# Designing a nanobody against an acidic, greasy helical face of an HPt domain

The target is an HPt domain-containing protein from Cyanophyceae; such domains pass phosphoryl groups along signalling relays. The site lies on its helices and poses a mixed chemical problem. Greasy side chains and two glycines sit close to glutamates, an arginine, a histidine and a serine. A binder must bury oily surface there without leaving the charged and polar groups unsatisfied.

Target sequence: MSQDQEWLVRLQFLEEAQEYLSTMESELLGLSSKGVTQEGYNSILRAAHSIKGGSALMGFAELSQVAHRLEDFFKVLRAGSSS

The binder is a nanobody, numbered sequentially along the chain shown rather than by an antibody scheme.

Starting binder sequence: QVQLVESGGGSVQAGGSLRLSCAASGNTSSLKAFGWFRQAPGKEREGVAALFTSDGSTYYADSVKGRFTVSLDNAKNTVYLQMNSLKPEDTALYYCAAAELVNRLLSLDPLVYQYWGQGTQVTVSA

In silico complex, binder last:
């Protein structure tokens, strides 16, 4: 893969990551009025998983570590909300 | 808001062919990717094929490359999986999946897909 092609793949990933973060923000903004449903937690976890995996593959180690911690955090919250 | 309904599964002898269909309904204009997944008894669900709606690009598991083809009919909002040269190890419950946002690098990862069908059984006898 040429250096220009590597750059384009990284740019596409960063755009996708911004959309994942927007999804997480949207779910969290509804928290005070309606709480987070199981589907909301699943949406957040898909976003975190995607950022973690894509960041690791693209060599964004710090972003991947942050996403991993967010994923772990929301897994706990989802488990606690089922009671 | 998106429903996916698979059809076309069945039993076939090794070496045969089947074509699976996945009809998408609801708010389908937002979908960026479709995927086919399968789960054999005692195994985890695995990615088989994926297609991106923006450019029609496709991705395949190594185990099916050259034998399976994923395609999309935009007019019908229907995704197909053409399965040729079927083997007994292709026996599984096949699922259609879709997502409004998917990382291309994880296109065969079931954890990034948002919508799922009920599955259609494919059985390949020796």

In the starting model, CDR3 did most of the work. The binder's Leu101 lay against the target's Glu19 and Tyr20, Leu105 against Leu57 and Met58, and Leu106 against Ser50 and Gly53. Asp109 hydrogen-bonded to the target's His49.

All of this, structures and binding effects alike, comes from model predictions, and experiments might disagree. Each step below mutated the reference, meaning the best design so far, and a variant replaced it only if its predicted binding was stronger.

## 1. N103S/L111Q/V112T

All three mutations were in CDR3. Asn103 packed on the target's Phe13, and its backbone hydrogen-bonded to Tyr20. Leu111 lay against His49, while Val112 made only slight contact with Arg46, His49 and Ser50.

Predicted binding was much stronger, and the triple mutant became the reference. Ser103 now hydrogen-bonded to Glu16 and kept the backbone bond to Tyr20; Gln111 both packed on His49 and hydrogen-bonded to it. Thr112 touched the target as lightly as before. Polar side chains probably suit these polar neighbours better, though the three contributions cannot be separated.

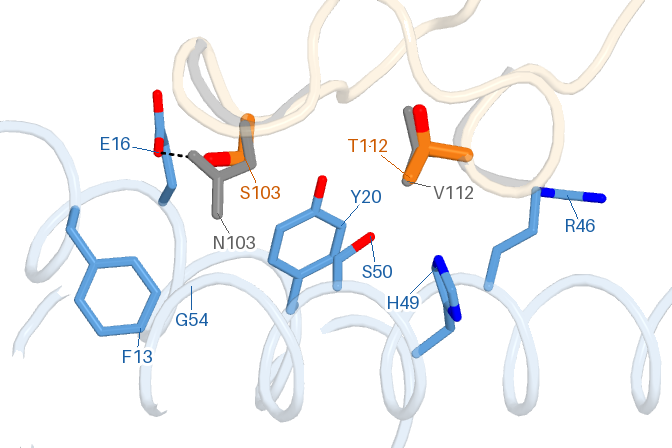
Close-up of N103S/V112T, with the old side chains in gray, the new ones in orange and the target's Phe13, Glu16, Tyr20, Arg46, His49, Ser50 and Gly54 in blue. Dashes in these pictures mark polar contacts in a single prediction; the discussion ignores those that don't recur across predictions.

## 2. L106F/D109Y

Leu106 packed on the target's Ser50 and Gly53. Asp109 hydrogen-bonded to His49 and packed against it. Here both gave way to larger aromatic residues.

The pair was predicted to be very harmful, so the reference stood. The model gave no reliable placement for either new side chain, which leaves no new contacts to read. Bulk may be the problem, since both replacements are larger than what they replaced.

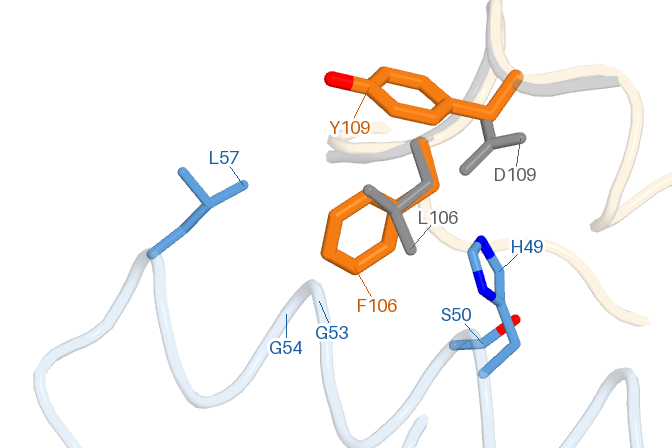
Close-up of L106F/D109Y, laid onto the earlier design's pose, with the target's His49, Ser50, Gly53, Gly54 and Leu57.

## 3. L101T/Q111E

Leu101 covered the target's Glu19 and Tyr20, and Gln111 held His49 by a hydrogen bond and by packing. Threonine is shorter and more polar than leucine; glutamate is close to glutamine in size but carries a negative charge.

This variant was predicted to bind more weakly, and the reference was kept. Thr101 still packed on Glu19 and Tyr20, and Glu111 kept both contacts with His49. However, Glu111 also came near the target's Glu71, and the binder's Arg104 lost its packing on Gln12. Repulsion between the two glutamates may have contributed.

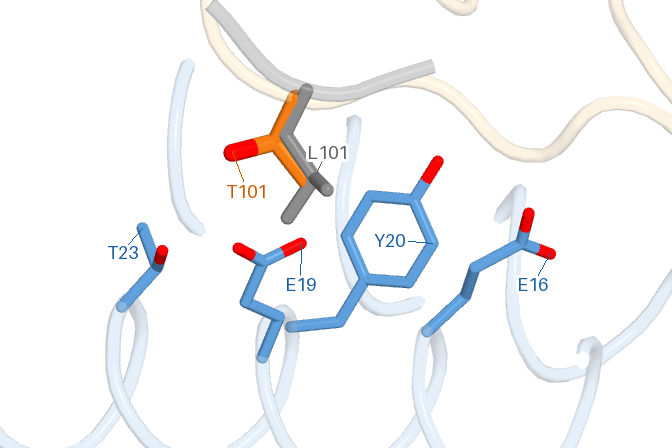
Close-up of L101T, with the target's Glu16, Glu19, Tyr20 and Thr23.

## 4. L106F/Q111M

Phenylalanine again replaced Leu106, the residue resting on Ser50 and Gly53. Methionine took the place of Gln111, which hydrogen-bonded to His49 and packed on it.

The double mutant was expected to hurt binding badly, and the reference did not change. Neither new side chain could be placed with confidence. One plausible cost is that methionine cannot replace glutamine's side-chain hydrogen bond to His49.

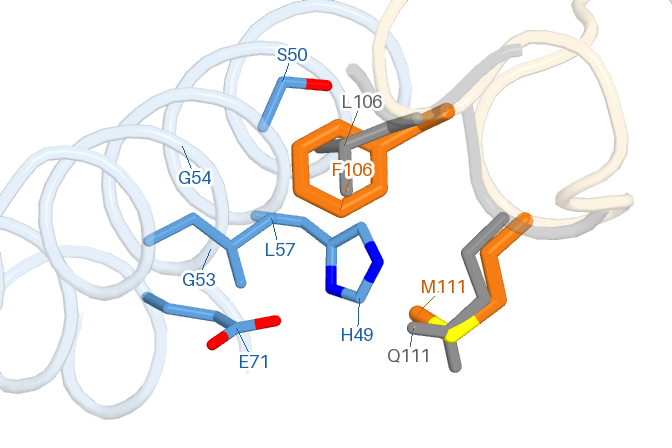
Close-up of L106F/Q111M, with the target's His49, Ser50, Gly53, Gly54, Leu57 and Glu71.

## 5. L105D/L106F/Q111E

Leu105 packed on the target's Phe13 and Met58, Leu106 on Ser50 and Gly53, and Gln111 engaged His49. The first became an aspartate, the second a phenylalanine and the third a glutamate.

Predicted binding was much weaker, so the reference carried on unchanged. The model offered no trustworthy pose for the new residues. A charged aspartate is likely to be a poor partner for greasy Phe13 and Met58, but the other two mutations may share the blame.

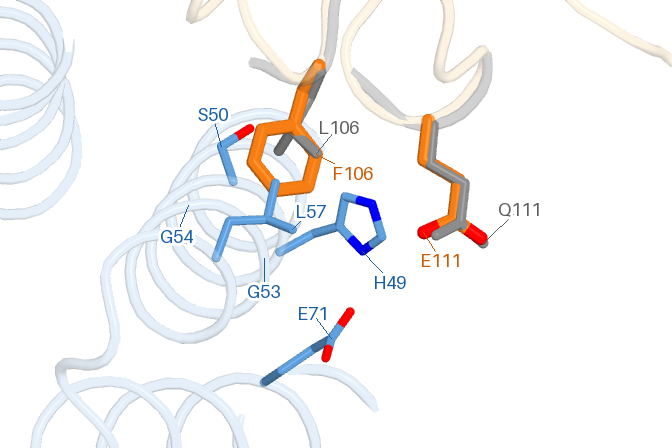
Close-up of L106F/Q111E, laid onto the earlier design's pose, with the target's His49, Ser50, Gly53, Gly54, Leu57 and Glu71.

## 6. L101R/D109N/Q111S

Leu101 sat on Glu19 and Tyr20, while Asp109 and Gln111 each hydrogen-bonded to His49 and packed on it. Arginine brought positive charge to the first position, asparagine removed the negative charge from the second, and serine shortened the third.

The combination was predicted to bind far more weakly, and the reference remained. No dependable contacts could be assigned to the new side chains. The changes around His49 may have weakened its hold, since serine has less reach than glutamine and asparagine lacks aspartate's charge.

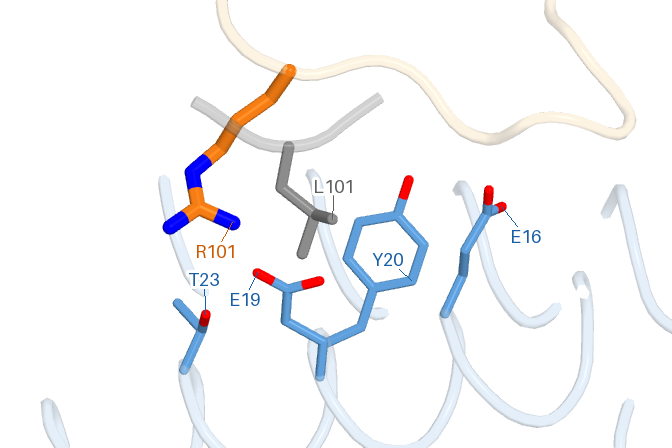
Close-up of L101R, with the target's Glu16, Glu19, Tyr20 and Thr23.

## 7. L101F/L106I/T112D

Leu101 packed on Glu19 and Tyr20, and Leu106 on Ser50 and Gly53. Thr112 only grazed Arg46, His49 and Ser50. The first two positions stayed greasy but changed shape, and the third gained a negative charge.

The outcome was a large predicted loss of binding, with the reference retained. The new side chains had no reliable positions. Because both leucine replacements were still greasy, shape may matter at those positions as well as oiliness, although the aspartate clouds the reading.

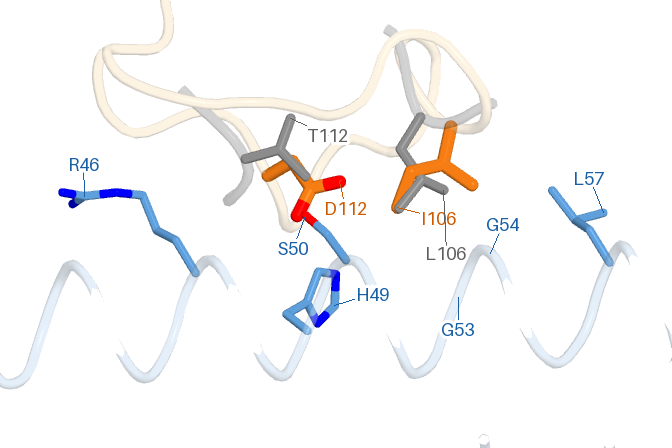
Close-up of L106I/T112D, with the target's Arg46, His49, Ser50, Gly53, Gly54 and Leu57.

## 8. F34M/S57T

These mutations lay outside CDR3: Phe34 in CDR1 and Ser57 in CDR2. Neither residue had a steady contact with the target. Methionine is greasy but not aromatic, and threonine adds a methyl group to serine's hydroxyl-bearing side chain.

The pair was predicted to be helpful, and the variant became the new reference. Met34 and Thr57 made no steady target contact either, so the interface does not explain the gain. An indirect effect within the nanobody is possible, but nothing in the contacts demonstrates it.

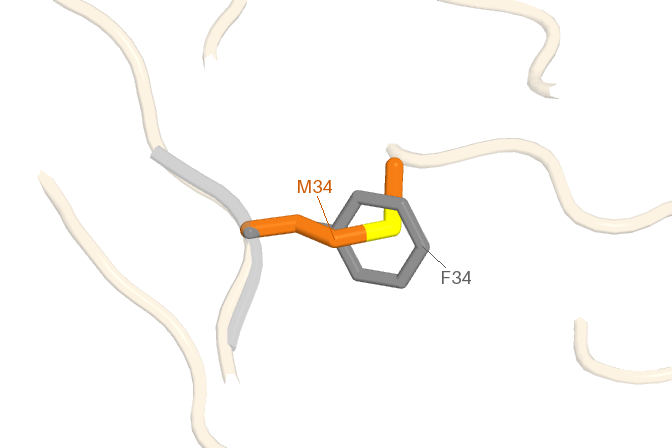
Close-up of F34M, where no target residue is close enough to be drawn.

## 9. S103N/D109G/Y113F

Ser103 hydrogen-bonded to Glu16 through its side chain and to Tyr20 through its backbone. Asp109 hydrogen-bonded to His49 and packed on it, and Tyr113 lightly touched Arg46. S103N restored the starting residue, D109G removed a side chain, and Y113F removed a hydroxyl.

Predicted binding fell sharply, leaving the reference in place. None of the three new residues had a confident pose. Glycine has no side chain with which to hold His49, a likely but unisolated part of the loss.

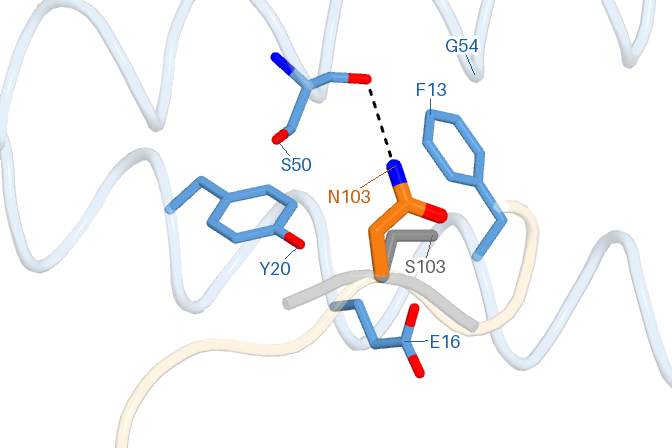
Close-up of S103N, with the target's Phe13, Glu16, Tyr20, Ser50 and Gly54.

## 10. R104E/L105I/L106F

Arg104 hydrogen-bonded to Glu16 through its backbone. Leu105 now packed on Phe13, Gly54 and Met58, and Leu106 on Ser50 and Gly53. The mutations reversed a charge, reshaped one greasy side chain and enlarged another.

This triple mutant was predicted to be severely harmful; the reference was not replaced. Its new contacts could not be modelled reliably. Glu104 would put a negative charge near the target's Glu16, which may be unfavourable, but the two leucine changes could matter as much.

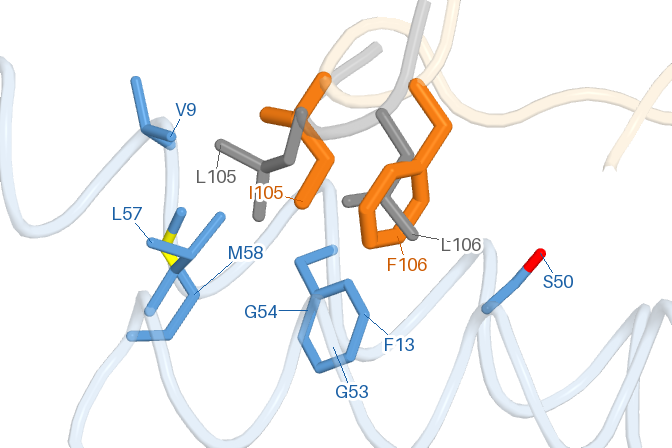
Close-up of L105I/L106F, with the target's Val9, Phe13, Ser50, Gly53, Gly54, Leu57 and Met58.

## 11. L101S/Q111M

Leu101 packed on Glu19 and Tyr20, and Gln111 hydrogen-bonded to His49 while packing on it. Serine shrank the first side chain, and methionine made the second greasy.

The variant was expected to bind much more weakly, so the reference held. Ser101 kept only a faint contact with Tyr20, and Met111 packed on His49 without the hydrogen bond. Ser103 gained packing on Tyr20 and Leu105 on Val9, evidently too little to compensate. Losing both greasy cover at 101 and the polar link at 111 fits the result.

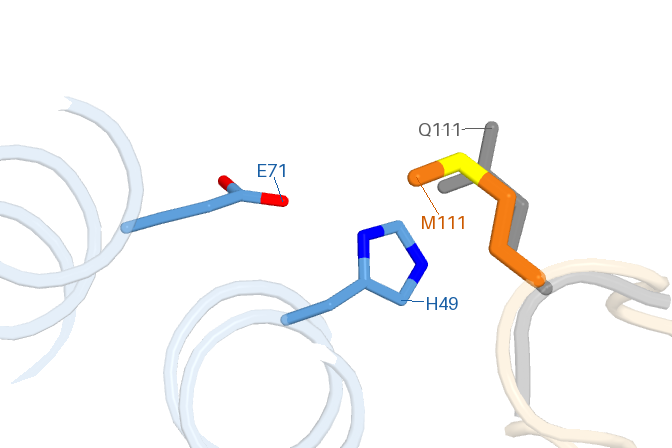
Close-up of Q111M, with the target's His49 and Glu71.

## 12. L105P/Y113W

Leu105 packed on Phe13, Gly54 and Met58, and Tyr113 lightly touched Arg46. Proline is a smaller, stiffer greasy residue than leucine, and tryptophan is a larger aromatic than tyrosine.

Binding was predicted to suffer greatly, and the reference survived. Neither replacement had a well-defined pose. Proline may fill the greasy patch less well than leucine, though the tryptophan was never tested separately.

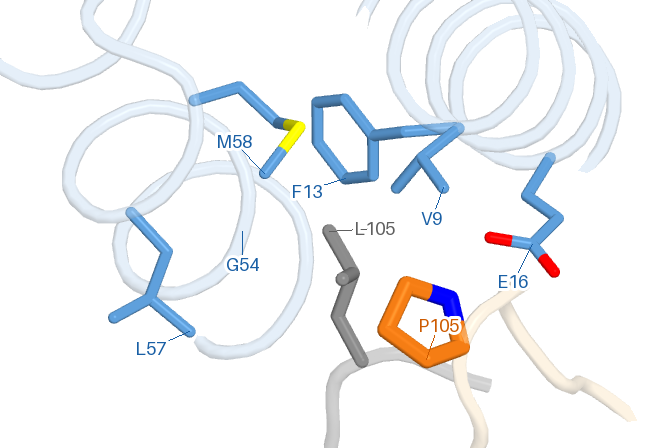
Close-up of L105P, laid onto the earlier design's pose, with the target's Val9, Phe13, Glu16, Gly54, Leu57 and Met58.

## 13. L101Y/R104V

Leu101 packed on Glu19 and Tyr20, and Arg104 contributed a backbone hydrogen bond to Glu16. Tyrosine offered a larger, aromatic surface, while valine removed a positive charge.

Predicted binding was far weaker, and the reference stayed. Yet Tyr101 packed on Glu16, Glu19 and Tyr20, Val104 kept the backbone bond, and Ser103 gained packing on Tyr20. What disappeared was the salt bridge between the binder's Lys32 and the target's Glu19. That loss may help explain why the added contact brought no benefit.

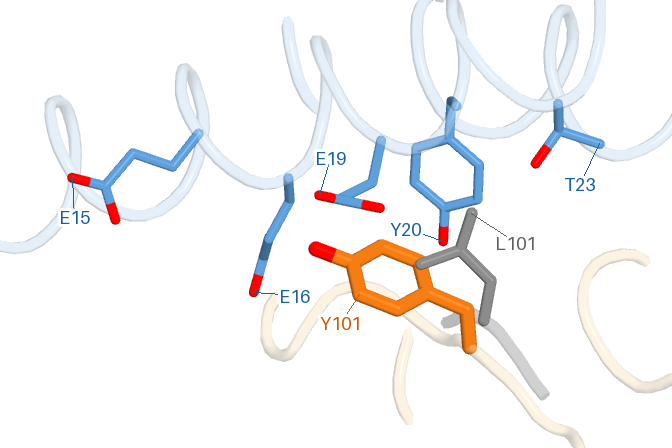
Close-up of L101Y, with the target's Glu15, Glu16, Glu19, Tyr20 and Thr23.

## 14. L101R/D109A/Y113F

Leu101 covered Glu19 and Tyr20, Asp109 held His49 by a hydrogen bond and packing, and Tyr113 barely reached Arg46. Arginine, alanine and phenylalanine replaced them.

The set was predicted to do great harm, and the reference was unaltered. The model could not place the new side chains with confidence. Alanine cannot make a side-chain hydrogen bond to His49, which probably contributed.

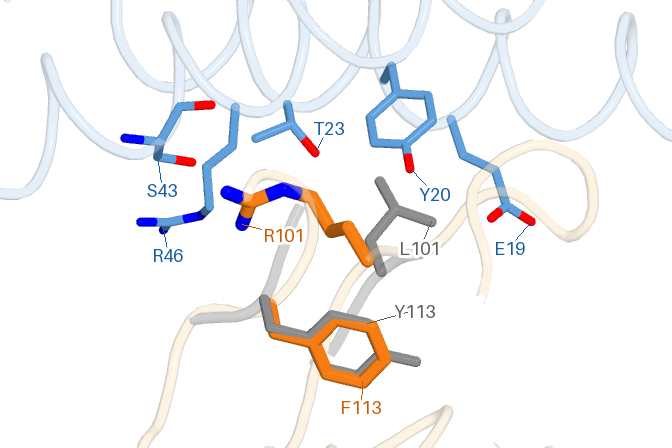
Close-up of L101R/Y113F, laid onto the earlier design's pose, with the target's Glu19, Tyr20, Thr23, Ser43 and Arg46.

## 15. K32R/Q114R

Lys32, in CDR1, formed a salt bridge with the target's Glu19. Gln114, in CDR3, packed on Arg46. The first mutation preserved positive charge and the second introduced it.

This pair was predicted to bind more tightly and became the reference. Arg32 kept the salt bridge with Glu19. Arg114 formed a new one with Glu39 and still packed on Arg46, despite the like charge nearby. The added attraction to Glu39 may outweigh that repulsion, but K32R was not tested apart from it.

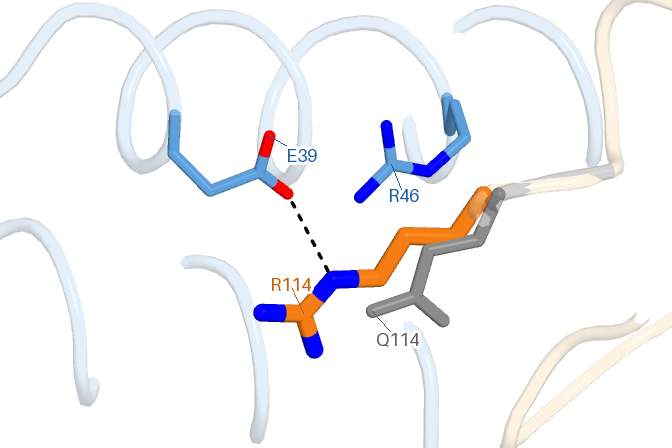
Close-up of Q114R, with the target's Glu39 and Arg46.

## 16. Q111W/R114Q

Gln111 hydrogen-bonded to His49 and packed on it. Arg114 bridged to Glu39 and packed on Arg46, with the two arginines' like charges close together. Tryptophan replaced the first, and glutamine returned at the second.

The double mutant was expected to hurt binding, a plain rather than a large loss, and the reference was kept. Trp111 packed on His49 without the hydrogen bond, while Gln114 packed on Arg46 without a salt bridge. Ser103 gained packing on Tyr20, but Leu105 lost Gly54. The missing polar and charged links are a reasonable explanation.

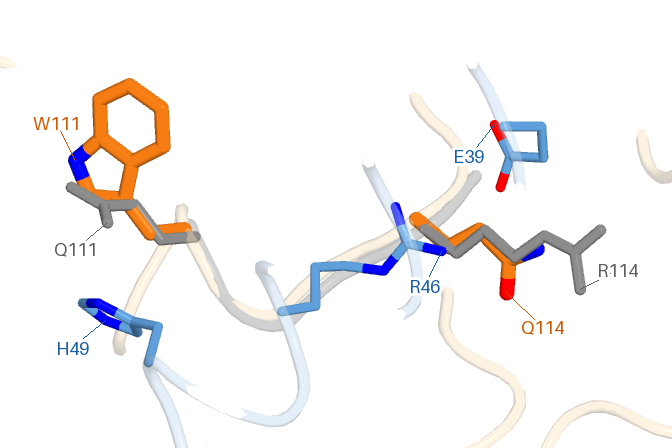
Close-up of R114Q/Q111W, with the target's Glu39, Arg46 and His49.

## 17. S103R/D109Y/Y113W

Ser103 hydrogen-bonded to Glu16 and, through its backbone, to Tyr20. Asp109 engaged His49, and Tyr113 brushed Arg46. All three were exchanged for larger residues.

Predicted binding was much weaker, and the reference again stood. No new side chain had a reliable pose. Arg103 might have been expected to attract Glu16, so charge alone does not account for the result; the combined increase in size may.

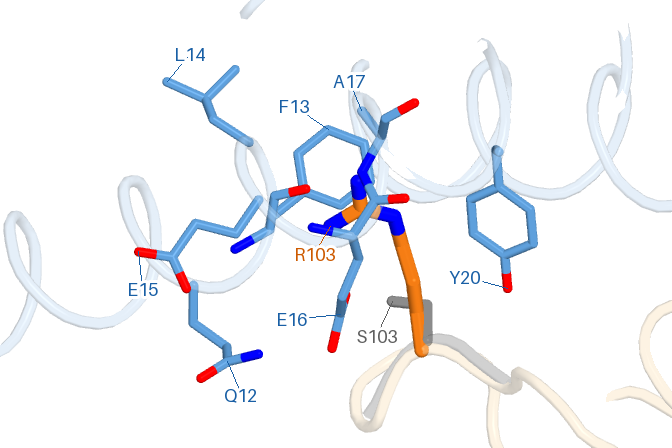
Close-up of S103R, laid onto the earlier design's pose, with the target's Gln12, Phe13, Leu14, Glu15, Glu16, Ala17 and Tyr20.

## The best design and what the target wants

The best design was the variant from step 15, with predicted binding much stronger than the start. It combined K32R, F34M, S57T, N103S, L111Q, V112T and Q114R.

Final binder sequence: QVQLVESGGGSVQAGGSLRLSCAASGNTSSLRAMGWFRQAPGKEREGVAALFTSDGTTYYADSVKGRFTVSLDNAKNTVYLQMNSLKPEDTALYYCAAAELVSRLLSLDPQTYRYWGQGTQVTVSA

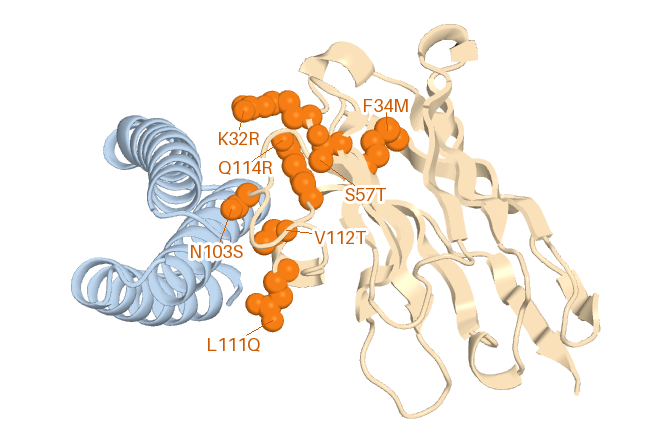
The whole final complex, with the target in pale blue, the binder in pale orange and the side chains that differ from the start as orange spheres.

The predictions favor a greasy CDR3 core framed by polar and charged contacts. Leucine was the best residue tried at 101, 105 and 106, where it meets Glu19 and Tyr20, then Phe13, Gly54 and Met58, then Ser50 and Gly53. Every replacement at these positions came with a predicted loss, including other greasy residues, but always alongside another mutation. Phenylalanine at 106 and charge at 101 or 105 are therefore best avoided, without being proven culprits.

Around His49, the predictions favor aspartate at 109 and glutamine at 111, both able to hydrogen-bond and pack. No substitute for Asp109 fared well in combination. At 111, glutamate kept the contacts but approached Glu71, whereas methionine and tryptophan packed without the hydrogen bond. Serine at 103 suits Glu16, while its backbone serves Tyr20.

At the edges, positive charge looks useful: lysine or arginine at 32 for Glu19, and arginine at 114 for Glu39, even beside Arg46. Tyr113 is a sensible residue to keep, though its own importance is unresolved. The predicted benefit of F34M/S57T is a reminder that mutations without target contact can matter, for reasons this interface does not reveal.